Engineer: This site on desulfoferrodoxin is mostly loops, mixing acidic side chains and histidines with a few hydrophobic groups. How does an antibody pay for stripping water from such a surface?

The target sequence: MIRCNQLYICEHCGNIVEIVQAGGPKVRCCGQAMTLLEENTRDAAQEKHVPVVVEEDGGIRVTVGEVAHPMTDEHWIPWIEVIQGPTILRKHLLPGETPEAFFAGIKGPVVARAYCNLHGHWTRG

The starting Fv, with heavy and light chains each numbered sequentially: VH: EVQLVQSGAEVKKPGESLKISCKGSGYDFAYFRIGWVRQMPGKGLEWMGLILPKGGIIEYSPSFQGQVTISADKSITTAYLQWSSLKASDTAMYYCARTSGRYRRLLKSWGQGTLVTVSS VL: DIVMTQTPLSSPVTLGQPASISCRSSQSLDAGFGTYSLSWLQQRPGQPPRLLIYEVSKRASGVPDRFSGSGAGTDFTLKISRVEAEDVGVYYCMQHLDLPITFGGGTKVEIK

Here is the predicted structure of the unmutated complex.
Amino acid sequence: MIRCNQLYICEHCGNIVEIVQAGGPKVRCCGQAMTLLEENTRDAAQEKHVPVVVEEDGGIRVTVGEVAHPMTDEHWIPWIEVIQGPTILRKHLLPGETPEAFFAGIKGPVVARAYCNLHGHWTRG
Amino acid sequence: EVQLVQSGAEVKKPGESLKISCKGSGYDFAYFRIGWVRQMPGKGLEWMGLILPKGGIIEYSPSFQGQVTISADKSITTAYLQWSSLKASDTAMYYCARTSGRYRRLLKSWGQGTLVTVSS
Amino acid sequence: DIVMTQTPLSSPVTLGQPASISCRSSQSLDAGFGTYSLSWLQQRPGQPPRLLIYEVSKRASGVPDRFSGSGAGTDFTLKISRVEAEDVGVYYCMQHLDLPITFGGGTKVEIK
Repeated sequence: MIRCNQLYICEHCGNIVEIVQAGGPKVRCCGQAMTLLEENTRDAAQEKHVPVVVEEDGGIRVTVGEVAHPMTDEHWIPWIEVIQGPTILRKHLLPGETPEAFFAGIKGPVVARAYCNLHGHWTRG
Repeated sequence: EVQLVQSGAEVKKPGESLKISCKGSGYDFAYFRIGWVRQMPGKGLEWMGLILPKGGIIEYSPSFQGQVTISADKSITTAYLQWSSLKASDTAMYYCARTSGRYRRLLKSWGQGTLVTVSS
Repeated sequence: DIVMTQTPLSSPVTLGQPASISCRSSQSLDAGFGTYSLSWLQQRPGQPPRLLIYEVSKRASGVPDRFSGSGAGTDFTLKISRVEAEDVGVYYCMQHLDLPITFGGGTKVEIK
């Protein structure tokens, strides 16, 4: 079942889509159904992938993860998101940057999400 | 260090089958695509296909779809290129290349090549 | 298919002089965030291809700084500031924005 805020990947071309509005049973790319990016799989280190959320003056900081994730051209975190109620914020990152994002004006509980180019989708909250 | 070591040169006759190999080391084999590239004698480069060993996801160039089979064996970190019936026009150098982590289609690290000669 | 057109076909160069190779794609190679999916390969005589430049202008590991890349959209250039004997070979541009992966026809750099 497709749900709002889910991410899907095409295993063939690598397109990743986020469901903004759920309207149908399947999303297709390259002639095939896309694959749901399942969260928090057991195939990789939890301490490097599960986002850590810290409240700071004027907002929140999300760091990936408790142990800093690699940020090389080969292995890195392309983006970090936070979801709070009706609002989603996303910051794209490049190799060589610190695996973190600051989201100004956000207070209180959020769902934090991060994507690893090798090991998939990871969440906290 | 990323290394791709290919199987040795082959001399074959038309109609024979062949499977050449590309062994990867120095990286997590399952998570990076391996591509195959043909270079006919004195010619340029032609992409044949890609495989992601995790999940066995294969993309073929339209020019090579149905002409070759690409596969991988994760347990021995090896990708394969295979013909069921060789033709003289298959005489070429064949390279494997691993993609980068950031760009799924960027052929970054290259093997040494396997020369395939098909003649009667 | 994205067609890659490379010029010149052959570039004979006096040792120590610059060389410039042009590559044009049939459609934009824009990959987002100011990047383009265009790379350059070097193939020395009798050797496999080697990645020289990726993302238009980034040198791969171990590539000397006399190699530089530039360009945007559909027009890209590889420059060698001072050609050395070891730079002899064929240079290919490669697009990796979309499948099939396609290459330019190659430019042979040789010492005259």

Analyst: In general, it must offer polar groups new partners while covering the nonpolar ones. Every structure and binding effect discussed here is computed, not measured.

Engineer: Take the starting design as the template, meaning the best so far. What about heavy Tyr31Arg with heavy Gly101Met?

Analyst: That mutant comes out far behind in the prediction. In the template, heavy Tyr31 rests against target Leu118 and His119, and the backbone of heavy Gly101 hydrogen-bonds to target Asn117. The mutant cannot be placed reliably. Losing the ring or crowding the glycine site could be responsible, but the pair does not separate them.

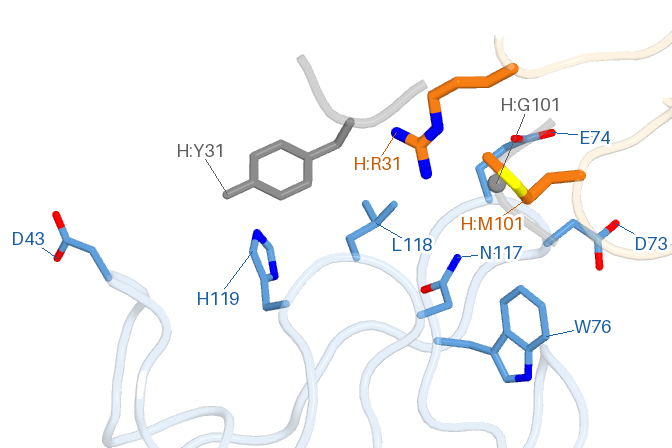
Heavy Tyr31Arg and Gly101Met, with old side chains gray and new ones orange, appear with target Asp43, Asp73, Glu74, Trp76, Asn117, Leu118 and His119 in blue. The close-ups each come from a single predicted structure, whose polar contacts are dashed; the text goes by what most predictions agree on, which may be fewer bonds.

Engineer: And heavy Asp28Glu?

Analyst: It is a predicted gain. The aspartate has no lasting contact, whereas the glutamate hydrogen-bonds to target His119. The charge is unchanged, so the extra methylene may make that bond easier to form. This mutant becomes the template.

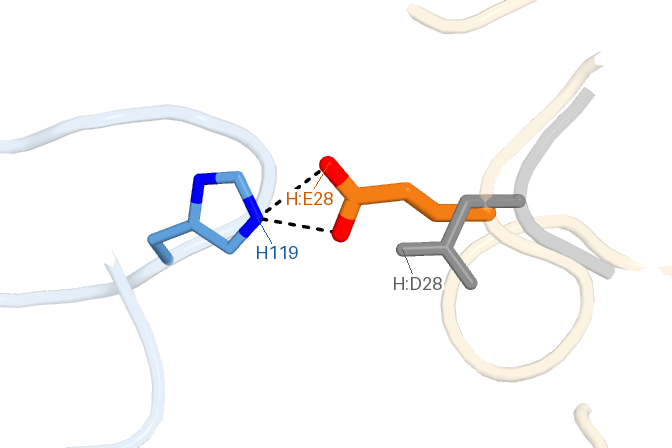
Heavy Asp28Glu is shown with target His119.

Engineer: What does heavy Arg98Asn do?

Analyst: It is predicted to be severely damaging. Heavy Arg98 forms a salt bridge with target Glu74, and without the arginine no dependable binding arrangement emerges. Asparagine is short and neutral, so it presumably cannot replace that charge pair. The arginine stays.

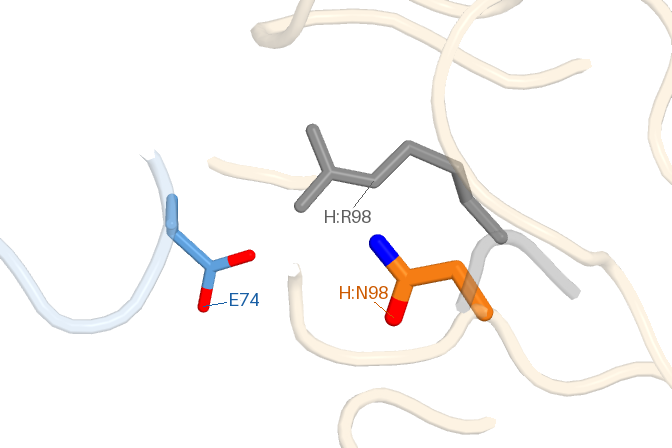
Heavy Arg98Asn is shown with target Glu74.

Engineer: Suppose heavy Glu28Gly accompanies heavy Arg98Asn.

Analyst: That is also a large predicted loss. The side chains serving target His119 and Glu74 are both gone, and the placement is again uncertain. Since heavy Arg98Asn does so much harm alone, this says little about the glycine.

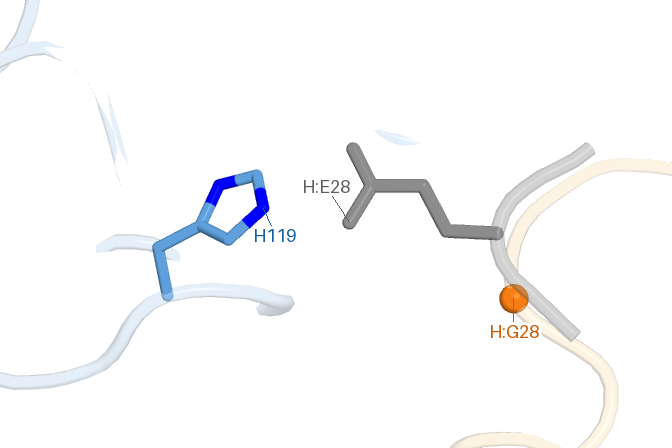
Heavy Glu28Gly is shown with target His119.

Engineer: How does light His96Tyr fare?

Analyst: It is predicted to be tolerated, finishing about level with the template. Neither ring at this CDR-L3 position keeps hold of the target, which fits the lack of change. The histidine is retained.

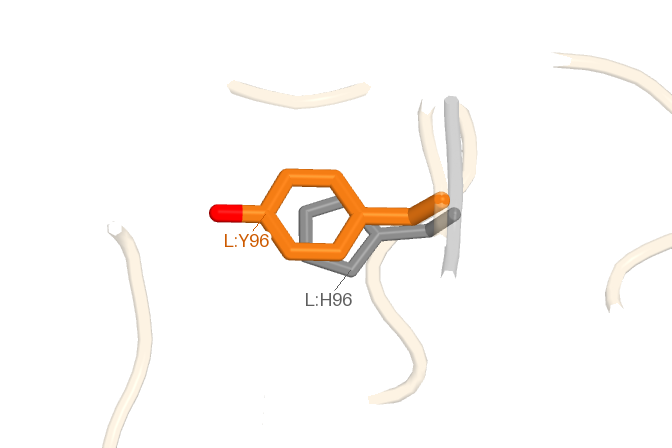
Light His96Tyr is shown, with no target residue near enough to draw.

Engineer: What about heavy Arg104Ile with heavy Lys108Arg?

Analyst: The pair comes out ahead in the prediction. Heavy Arg104 lies against target Cys13 and Gly14 and hydrogen-bonds to the cysteine's backbone, while isoleucine only grazes them. Heavy Arg108 preserves the lysine's salt bridge with target Glu74. Elsewhere, heavy Arg105 picks up a hydrogen bond to the target Cys13 backbone, and heavy Lys54 gains a salt bridge with target Asp43. The benefit may therefore be indirect, and neither mutation can claim it alone. Both enter the template.

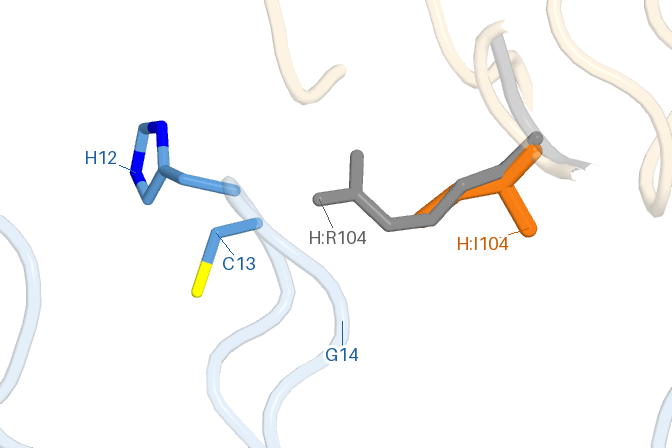
Heavy Arg104Ile is shown with target His12, Cys13 and Gly14.

Engineer: And light Asp30Leu with light Phe33Asn?

Analyst: They are predicted to be advantageous together, and both are carried forward. Light Phe33 touches target His92 in the starting design, but neither position has a stable contact in the current template or the mutant. The contacts do not explain this gain.

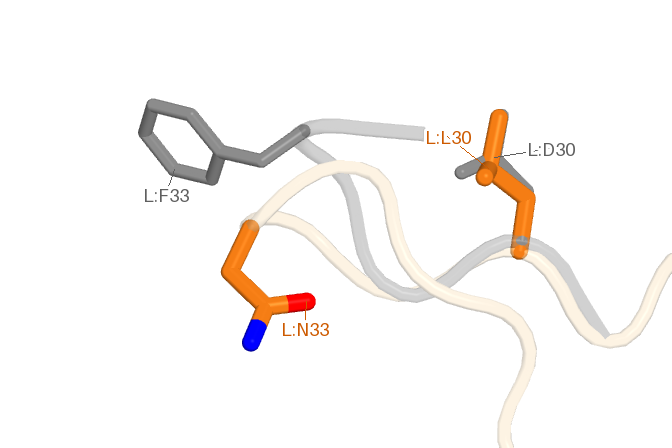
Light Asp30Leu and Phe33Asn are shown with the old binder overlaid on the new pose and no target residue close enough to draw.

Engineer: What happens with heavy Arg33Thr?

Analyst: The prediction puts it far behind. Heavy Arg33 hydrogen-bonds to the backbone of target Glu11, and threonine finds no consistent partner. Its hydroxyl can donate a hydrogen bond, but probably sits too near its own main chain to span the gap.

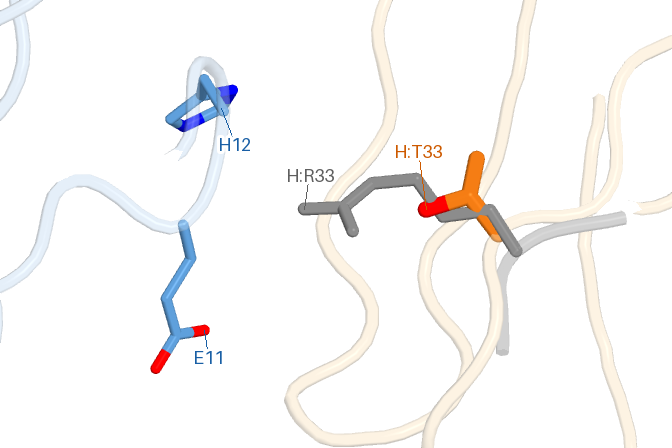
Heavy Arg33Thr is shown with target Glu11 and His12.

Engineer: How about heavy Phe32Leu with heavy Arg33Asn?

Analyst: A large predicted loss follows. Heavy Phe32 sits against target Leu118, whereas leucine merely brushes that residue and target Glu74. Asparagine, like threonine, loses the bond to the target Glu11 backbone. Removing the arginine might account for the result, so the leucine's own cost is unknown.

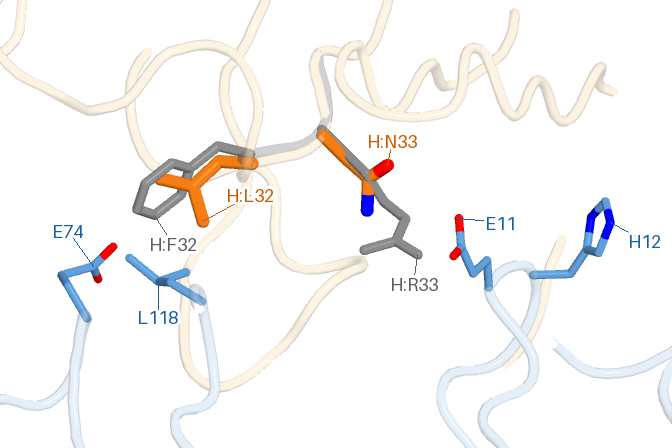
Heavy Phe32Leu and Arg33Asn are shown with target Glu11, His12, Glu74 and Leu118.

Engineer: Consider heavy Tyr31Trp with heavy Leu52Glu.

Analyst: That combination is predicted to be strongly damaging. Tryptophan still covers target Leu118 and His119 and reaches target Arg42, but lacks the hydrogen bond that heavy Tyr31 makes to target Asp43 in this template. Heavy Leu52 only skims target Glu11, and glutamate puts a second negative charge there. Repulsion and the missing hydroxyl are both plausible causes, despite a new hydrogen bond from heavy Arg33 to the target His12 backbone.

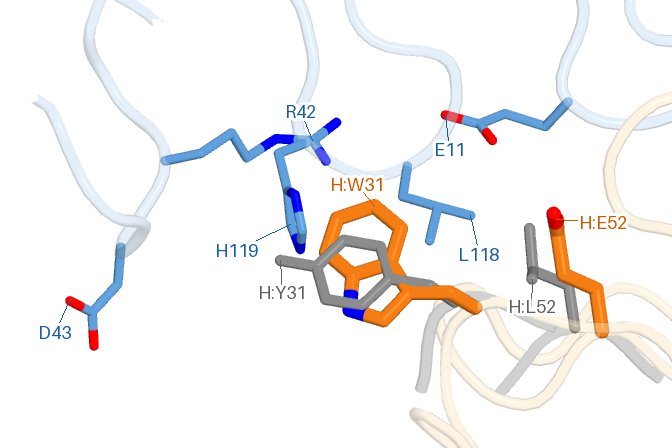
Heavy Tyr31Trp and Leu52Glu are shown with target Glu11, Arg42, Asp43, Leu118 and His119.

Engineer: What if heavy Glu28Asp and heavy Ile104Arg restore the starting residues?

Analyst: The mutant comes out behind in the prediction. Aspartate also hydrogen-bonds to target His119 here, so glutamate's length is not required for that bond. At heavy position 104, isoleucine now leans on target Cys13, while arginine lies against target Gly14. Bond geometry or packing may matter, but these contacts give no clear explanation.

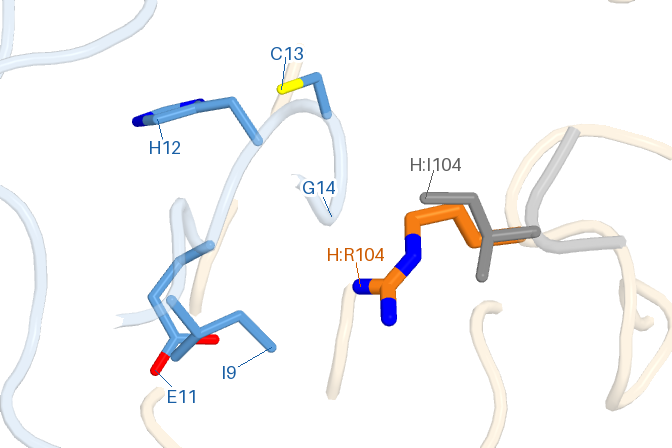
Heavy Ile104Arg is shown with target Ile9, Glu11, His12, Cys13 and Gly14.

Engineer: And heavy Arg105Ile?

Analyst: It brings a predicted loss. Isoleucine cannot replace the arginine's hydrogen bond to the target Cys13 backbone, and the antibody shifts. Backbone hydrogen bonds disappear from heavy Gly101 to target Glu74 and Asn117, and from heavy Arg102 to target Asp73. New contacts, including a salt bridge from heavy Arg102 to target Glu11, apparently fail to compensate. Heavy Arg105 may thus help hold CDR-H3 in register.

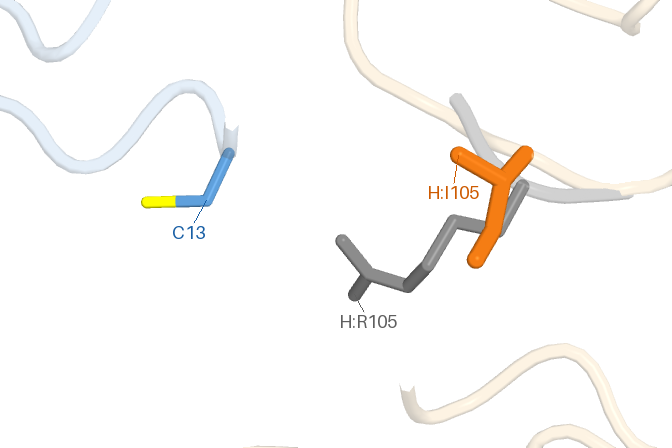
Heavy Arg105Ile is shown with target Cys13.

Engineer: What does heavy Tyr31Asp give?

Analyst: It is predicted to be damaging. Aspartate forms a salt bridge with target Arg42 but gives up the tyrosine's contacts with target Asp43, Leu118 and His119. Heavy Lys54 ends up near the like charge of target Arg42, heavy Glu28 loses its bond to target His119, and heavy Arg102 loses a salt bridge with target Asp73. The new charge pair seems a poor trade for a ring that both packs and hydrogen-bonds.

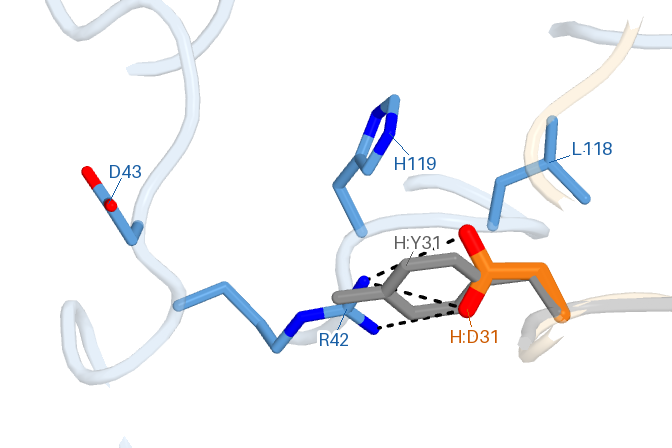
Heavy Tyr31Asp is shown with target Arg42, Asp43, Leu118 and His119.

Engineer: How does heavy Arg33Gln with heavy Leu52Asn compare?

Analyst: It falls behind the template in the prediction. Asparagine, like leucine, makes only glancing contact with target Glu11, while glutamine loses the arginine's bond to that residue's backbone. The other replacements of heavy Arg33 suggest that this is the cause, though heavy Leu52Asn may contribute.

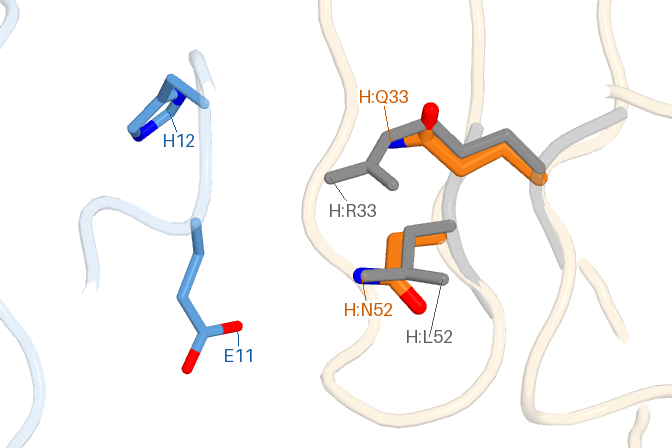
Heavy Arg33Gln and Leu52Asn are shown with target Glu11 and His12.

Engineer: Which design is best overall?

Analyst: The one carrying heavy Asp28Glu, Arg104Ile and Lys108Arg with light Asp30Leu and Phe33Asn. It comes out far ahead of the start in the prediction, with moderate confidence in the modelled interface.

Its sequence: VH: EVQLVQSGAEVKKPGESLKISCKGSGYEFAYFRIGWVRQMPGKGLEWMGLILPKGGIIEYSPSFQGQVTISADKSITTAYLQWSSLKASDTAMYYCARTSGRYIRLLRSWGQGTLVTVSS VL: DIVMTQTPLSSPVTLGQPASISCRSSQSLLAGNGTYSLSWLQQRPGQPPRLLIYEVSKRASGVPDRFSGSGAGTDFTLKISRVEAEDVGVYYCMQHLDLPITFGGGTKVEIK

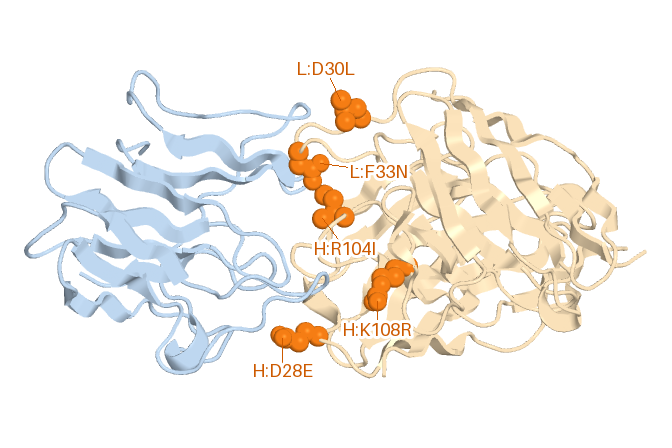
The final complex shows the target in pale blue, the binder in pale orange and side chains that differ from the start as orange spheres.

Engineer: So what does this target want from a binder?

Analyst: The predictions favor a heavy-chain interface with positive charges facing the target's acids: heavy Arg98 and Arg108 at Glu74, heavy Arg102 at Asp73 and heavy Lys54 at Asp43. Of these, only heavy Arg98 is tested alone. They also favor long hydrogen-bond donors, heavy Arg33 and Arg105, at the target backbone of Glu11 and Cys13. Around target Leu118 and His119, they prefer tyrosine at heavy position 31 and glutamate at heavy position 28. They argue against shortening and neutralizing heavy Arg33, Arg98 or Arg105, or trading heavy Tyr31 for a charge. Less certainly, because the evidence comes from paired mutations, they disfavor bulk at heavy Gly101 and an acid beside target Glu11.